User: The target is DUF2132 domain-containing protein: MSKEQPNNPLHGIKLATILEELYLEYGWEELGYALNINAFKNNPTYKSSLKFLRTTPWAREKVEKFYLKNMID

The starting nanobody, numbered sequentially along its chain, is: QVQLVESGGGLVQAGGSLRLSCAASRRTSNIGYTAWFRQAPGKEREFVAKIRVTIGFTTYGDSVKGRFTISRDKGKNTVYLQMDSLKPEDTAVYYCAARYRRRGLESPEDVDYWGQGTQVTVSS

Backbone model:
């Protein structure tokens, strides 16, 4: 589920939008807890977290899977 | 509409334990948090504990941390408050509370649904 193929259920949804919606719903503390991502536990900002996800495929995949499970009805 | 029903309140001696239950009348998929508040006579409603129902993340008020445990039964729309090492100062009406999505739920102003409350009385 780490592929960026046209059949990806998140096709057309920007990572920035995904992260923004997750932040508004959970906040960094809950996201760090749920995803076990240190970058979200150590003084995160929206900008630093987005940069981290853009450069870290395993973390991006975790965030995208969490979004699909909890934010998409 | 979600309706919240508390149970498990009663009279207990100091040092004792009680377990409160909060049952929701419907699926809680739209509920982001379930929480407990309490109100002693002549005081404002005070935050006790909350749980993010989807992930199980918990937060406690300072006066109950280490003594109370909030938990959920994912299959039954029920949240519990286990109260151990009870003190006379814990005497209050305990209210179950819920909020749709969004963070918060540590102030009464954040609550979308209240239960009717259950009395807990801790005697010396």
């Amino acid at each position: 589920m780490s592929k960026e193929q046209p059949n990806n259920p998140l096709h057309g949804i920007k990572l920035a939008t995904i992260l923004e919606e997750l932040y508004l719903e959970y906040g960094w503390e809950e996201l760090g807890y749920a995803l076990n991502i240190n970058a979200f536990k150590n003084n995160p900002t929206y900008k630093s977290s987005l940069k981290f996800l853009r450069t870290t495929p395993w973390a991006r995949e975790k965030v995208e899977k969490f979004y699909l499970k909890n934010m998409i009805d | 509409q979600v309706q919240l029903v508390e149970s498990g309140g009663g009279l207990v001696q100091a040092g004792g334990s009680l377990r409160l239950s909060c049952a929701a009348s419907r699926r809680t998929s739209n509920i982001g948090y379930t929480a407990w508040f309490r109100q002693a006579p002549g005081k404002e409603r005070e935050f006790v504990a909350k749980i993010r129902v989807t992930i199980g993340f918990t937060t406690y008020g300072d006066s109950v941390k280490g003594r109370f445990t909030i938990s959920r039964d994912k299959g039954k729309n029920t949240v519990y408050l286990q109260m151990d090492s009870l003190k006379p100062e814990d005497t209050a009406v305990y209210y179950c509370a819920a909020r749709y999505r969004r963070r918060g739920l540590e102030s009464p102003e954040d609550v979308d649904y209240w239960g009717q409350g259950t009395q807990v009385t801790v005697s010396s």

Advisor: All structures and binding changes here are computed, not measured, and reflect how a model rates each variant's interface.

User: In the binder's CDR2, R52 forms salt bridges with target E25 and E30, hydrogen-bonds to the E25 backbone and rests against Y26 and E30. Binder F57 lies against target E29, E30 and Y33. Does a variant with R52I and F57K outperform the starting design, our reference, at binding?

Advisor: No, it is predicted to underperform badly, and the model cannot place it reliably. Isoleucine cannot pair with glutamates and lysine lacks a flat ring, so either substitution could be responsible.

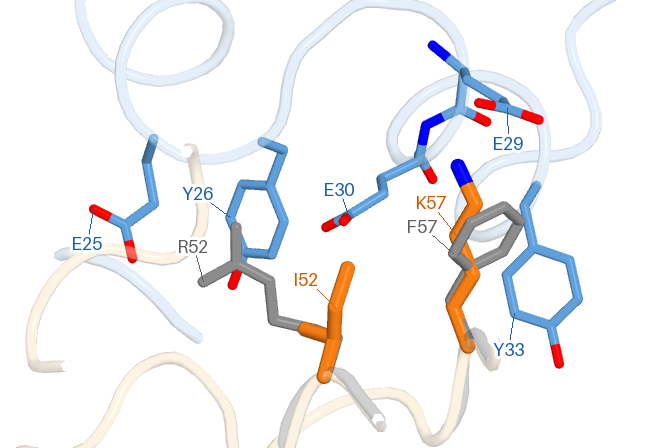
R52I and F57K overlaid on the reference pose, with old side chains gray, new ones orange and target E25, Y26, E29, E30 and Y33 blue. Only one of the repeated predictions is pictured each time, with dashes for its possible hydrogen bonds; a bond that most other predictions lack is treated as absent in the text.

User: Binder I55, also in CDR2, nestles against target Y26, E30, Y33, A34 and F66. Does I55P, together with F57S, make the binder stickier?

Advisor: No, far less sticky in the prediction, with no dependable pose. Both substitutions remove nonpolar surface that covers the target's helices, and proline may also distort the loop.

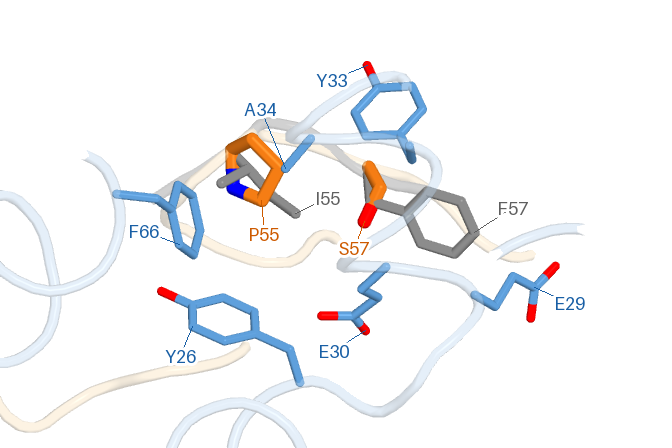
I55P and F57S overlaid on the reference pose near target Y26, E30, Y33 and F66.

User: Binder T54 in CDR2 hydrogen-bonds to target Y26, and R102 in CDR3 bonds to target E25 through its own backbone. Would T54S with R102N bind weaker or stronger?

Advisor: Probably neither; the predictions are roughly equal. Both hydrogen bonds survive, though binder R103 loses touch with target G27. Serine keeps a hydroxyl, and a backbone bond needs no arginine, which may explain the tolerance.

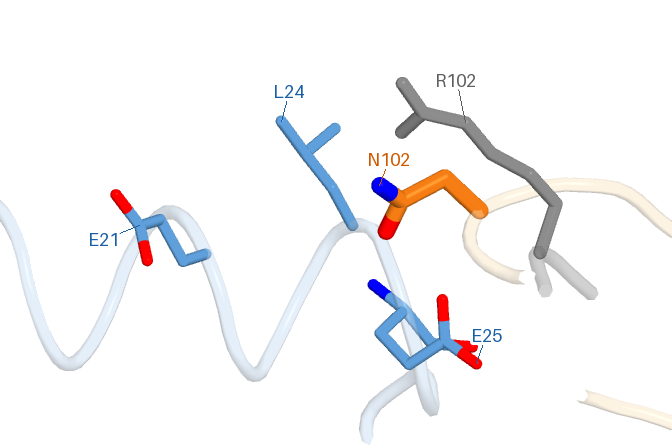
R102N beside target E21, L24 and E25.

User: Could R102K alone, at that backbone contact with target E25, give a tighter hold?

Advisor: No, the modelled hold stays similar. Lysine keeps the same bond, and exchanging one long, positive side chain for another seems to matter little here.

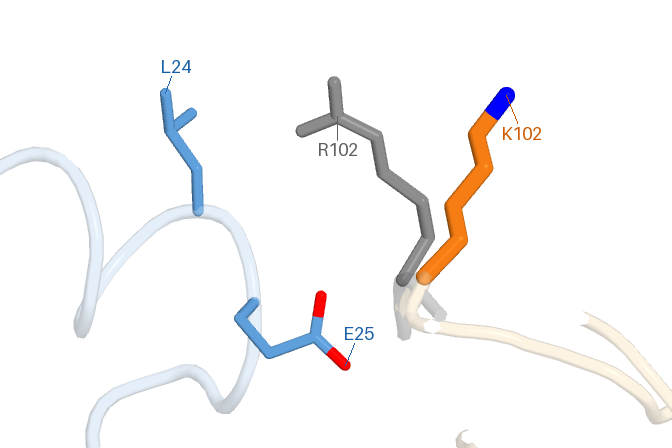
R102K beside target L24 and E25.

User: Binder R103 in CDR3 leans on target Y26 and G27. Suppose someone swaps in R103G, plus T54D at the hydrogen bond to Y26. Is that an upgrade?

Advisor: No, a predicted downgrade, and the binder's placement becomes uncertain. Glycine removes the side chain at 103, while aspartate brings negative charge toward an acidic surface. Either might hurt.

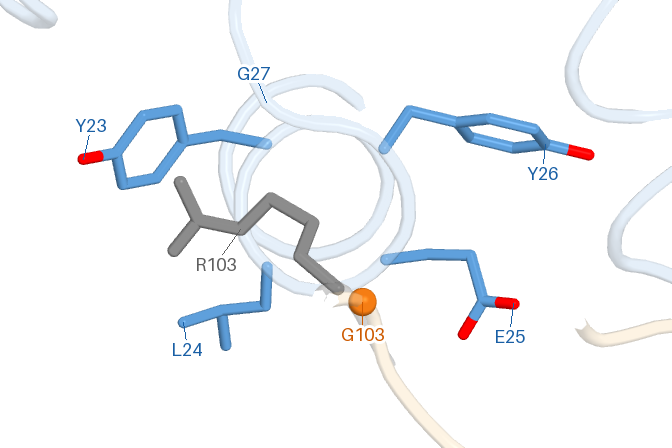
R103G overlaid on the reference pose near target Y26 and G27.

User: T54N changes that same partner of target Y26, and L105A shortens a CDR3 residue with no lasting target contact. Would this variant lose grip?

Advisor: No, its grip is predicted to tighten, and it becomes the reference. N54 keeps the bond to Y26 and adds one to target N70. Asparagine's amide reaches farther than threonine's hydroxyl and can both donate and accept hydrogen bonds. That plausibly explains the gain, although A105, still away from the target, may contribute.

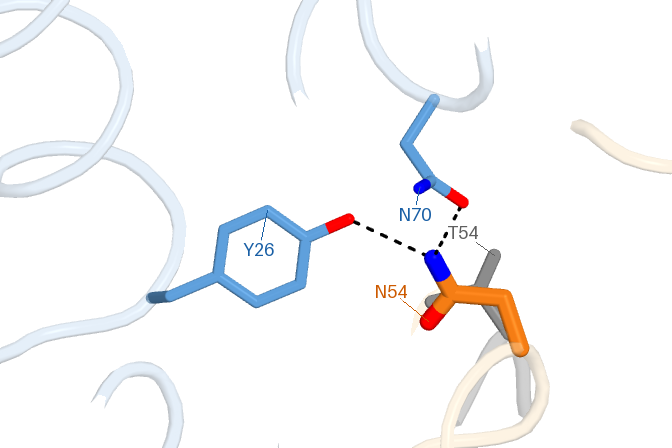
T54N with target Y26 and N70.

User: Take R52Y, at the salt bridges to target E25 and E30, with R103N, at the contact with Y26 and G27. Does this outperform the new reference?

Advisor: No, it falls far short in the model, with no trustworthy pose. Both substitutions remove positive charge near the target's glutamates, and tyrosine cannot replace a salt bridge.

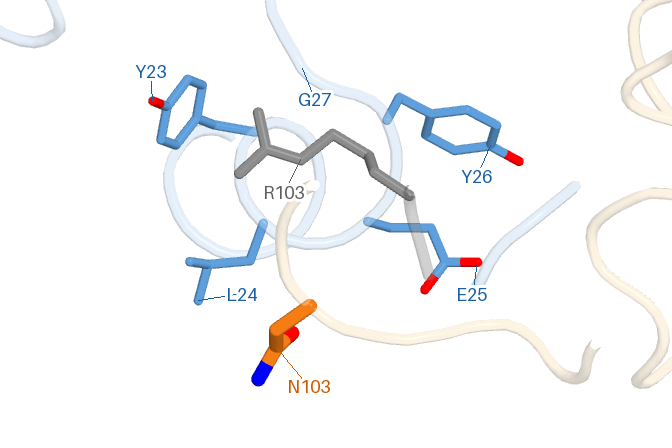
R103N overlaid on the reference pose near target E25, Y26 and G27.

User: Do R52H and R103F, replacing those same arginines, make the binder stickier?

Advisor: No, it is computed to be much less sticky, again without a settled position. Histidine is shorter than arginine and mostly neutral, and phenylalanine is uncharged. Lost charge pairing is a likely cause, but the two effects cannot be separated.

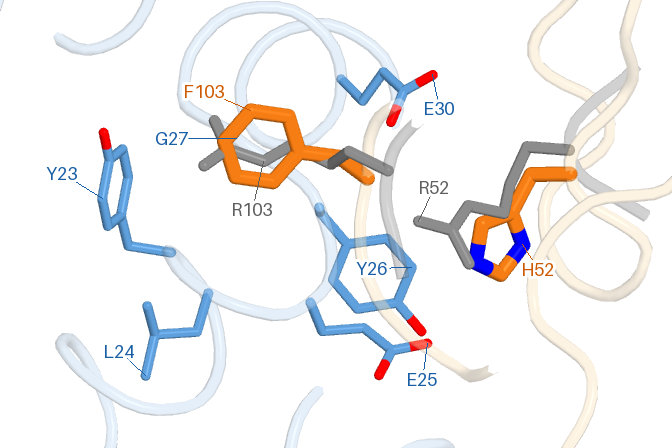
R103F and R52H near target E25, Y26, G27 and E30.

User: Neither binder G32 in CDR1 nor S107 in CDR3 touches the target consistently. Would G32A with S107T bind weaker or stronger?

Advisor: Stronger, the model suggests, so both carry forward into the reference. A32 just grazes target E25, and T107 stays clear. Binder R52 now also presses against E25, while R101 eases away from it. Alanine might steady CDR1, being less flexible than glycine, but these small shifts do not show which substitution helps.

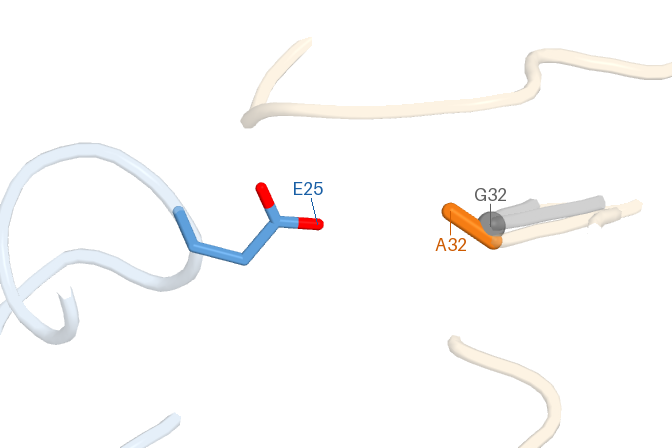
G32A beside target E25.

User: Binder R101 in CDR3 now only brushes target E25, and F57 still covers target E29, E30 and Y33. Could F57W with R101N give a tighter hold?

Advisor: No, the predicted hold is much looser, and no reliable pose emerges. Tryptophan may be too bulky for the site, or the charge lost at 101 may matter.

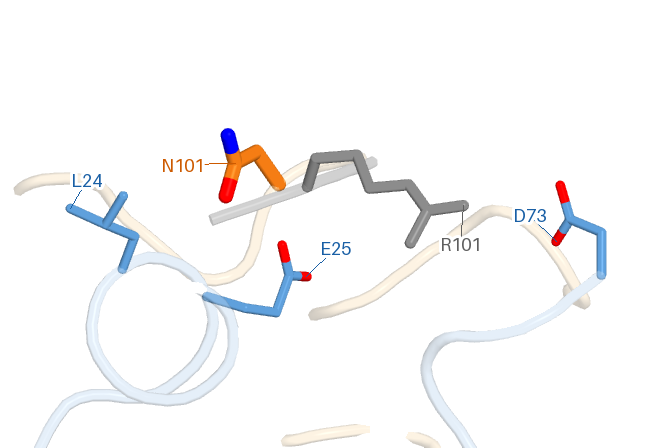
R101N overlaid on the reference pose near target L24, E25 and D73.

User: Suppose someone combines R52H, at the salt bridges, with R102G, at the backbone bond to target E25. Is that an upgrade?

Advisor: No, a large predicted downgrade. G102 keeps its bond, but H52 touches only target Y26, giving up the contacts with E25 and E30. Binder N54 also loses its bonds to Y26 and N70. This suggests that R52 both pairs with the glutamates and holds CDR2 in position.

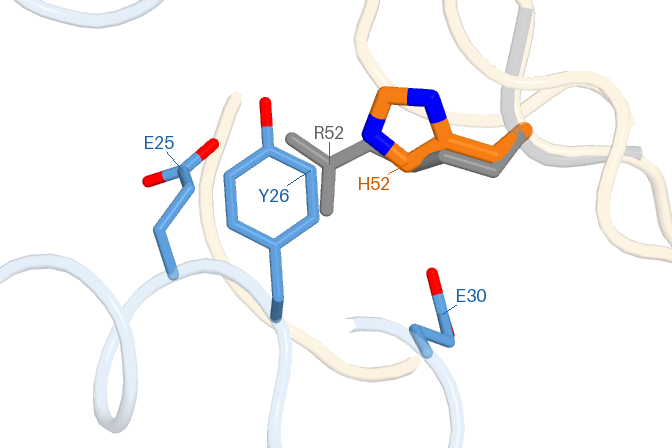
R52H with target E25, Y26 and E30.

User: With R102G alone at that backbone contact, would the binder lose grip?

Advisor: No, its modelled grip tightens, and this becomes the reference. G102 still bonds to target E25, while binder R103 loses a backbone-to-backbone bond with that residue, so the contacts do not explain the gain. Perhaps glycine lets the loop settle more comfortably. The result also points to R52H as the harmful half of the previous pair.

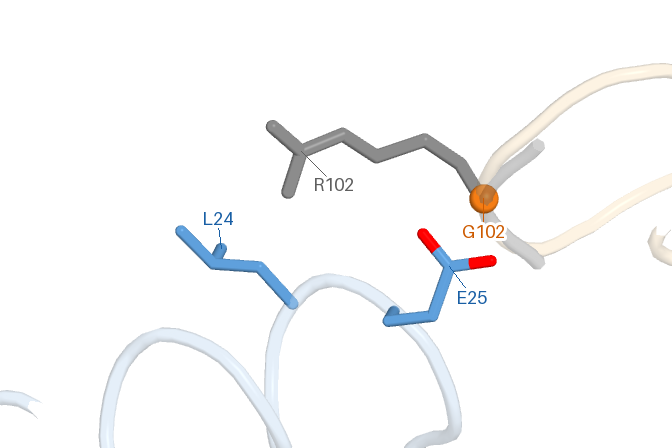
R102G beside target L24 and E25.

User: Does R101K, at the glancing contact with target E25, outperform this reference?

Advisor: No, they perform alike in the prediction. Lysine keeps the positive charge and touches E25 just as lightly, so arginine itself seems unnecessary here.

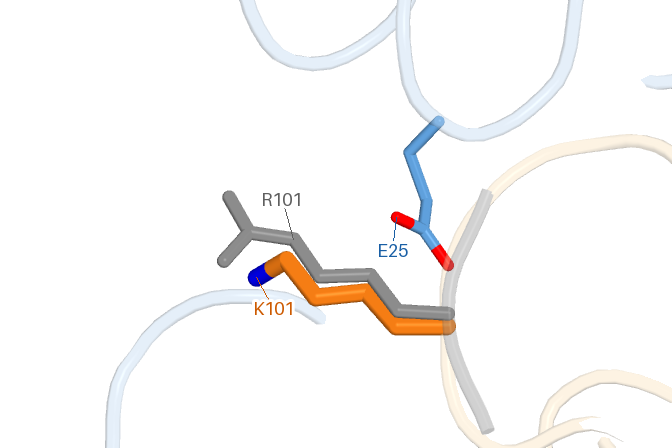
R101K beside target E25.

User: Does F57W by itself, against target E29, E30 and Y33, make the binder stickier?

Advisor: No, far less sticky by the model's estimate, with no convincing pose. This substitution is therefore damaging even without R101N. The site may fit phenylalanine's single ring too closely to accept tryptophan's larger double ring.

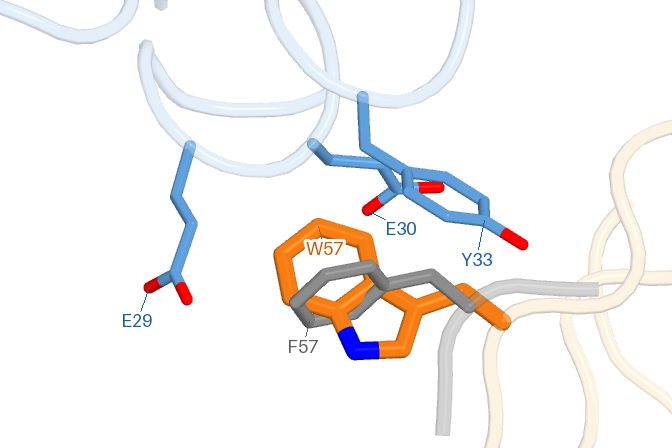
F57W near target E29, E30 and Y33.

User: Binder N54 bonds to target Y26 and N70, while A105 has no regular contact. Would N54S with A105L bind weaker or stronger?

Advisor: Weaker, the prediction says. S54 keeps the Y26 bond but misses N70, and L105 stays off the target. Binder R103 comes to rest against target E25, while R52 lies less snugly against it. Serine is probably too short to bridge both partners, although position 105 again changes alongside 54, leaving the cause unproven.

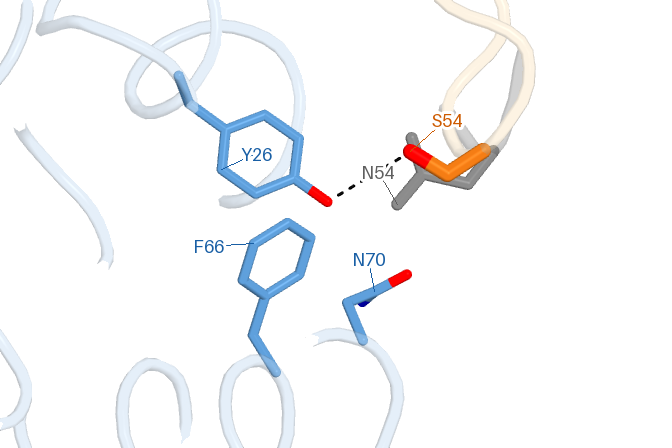
N54S with target Y26, F66 and N70.

User: Could F57E, at the ring covering target E29, E30 and Y33, give a tighter hold together with G102Y, at the backbone bond to E25?

Advisor: No, the computed hold is far looser and the pose unresolved. Glutamate at 57 would face two target glutamates, inviting repulsion, while tyrosine at 102 might crowd the loop. Either could account for the loss.

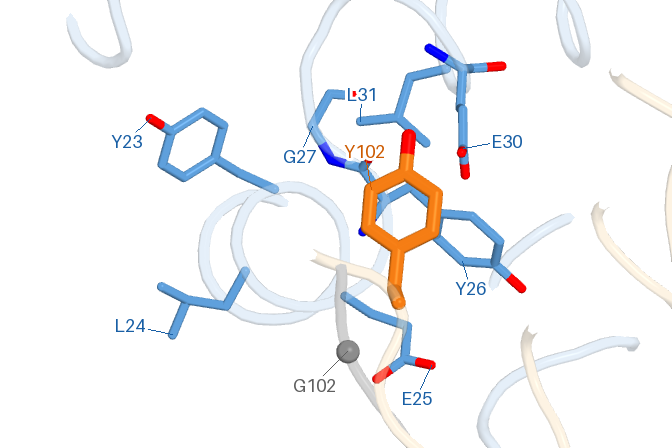
G102Y overlaid on the reference pose near target L24, E25 and Y26.

User: Which design comes out best overall?

Advisor: The one carrying G32A, T54N, R102G, L105A and S107T. It is predicted to bind far better than the starting design, with a confidently modelled interface.

Its sequence is: QVQLVESGGGLVQAGGSLRLSCAASRRTSNIAYTAWFRQAPGKEREFVAKIRVNIGFTTYGDSVKGRFTISRDKGKNTVYLQMDSLKPEDTAVYYCAARYRGRGAETPEDVDYWGQGTQVTVSS

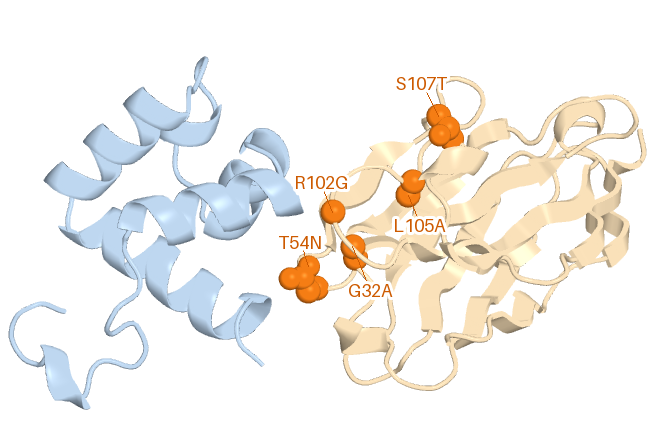
The final complex, with the target pale blue, the binder pale orange and side chains that differ from the start as orange spheres.

User: What does this target want from a binder?

Advisor: The predictions favor an interface led by CDR2, facing a helical surface of glutamates and aromatic rings. Arginine at binder 52 pairs with target E25 and E30, and the binder's own Y33 adds a hydrogen bond to E30. Asparagine at 54 bridges target Y26 and N70. Nonpolar I55 meets target E30, A34 and F66, while phenylalanine at 57 covers target E29, E30 and Y33.

In CDR3, position 102 binds target E25 through its backbone, and glycine does best among the residues tried. Position 101 accepts arginine or lysine. R103, against target Y26 and G27, seems worth keeping, though neither it nor I55 is ever changed alone. A32, A105 and T107 belong to favorable pairs, but their individual value is unknown.

The predictions argue most clearly against replacing R52 or enlarging F57 to tryptophan. Polar or charged residues at 57, proline at 55 and new acidic side chains near the target's glutamates also look unfavorable, though that evidence comes only from paired substitutions.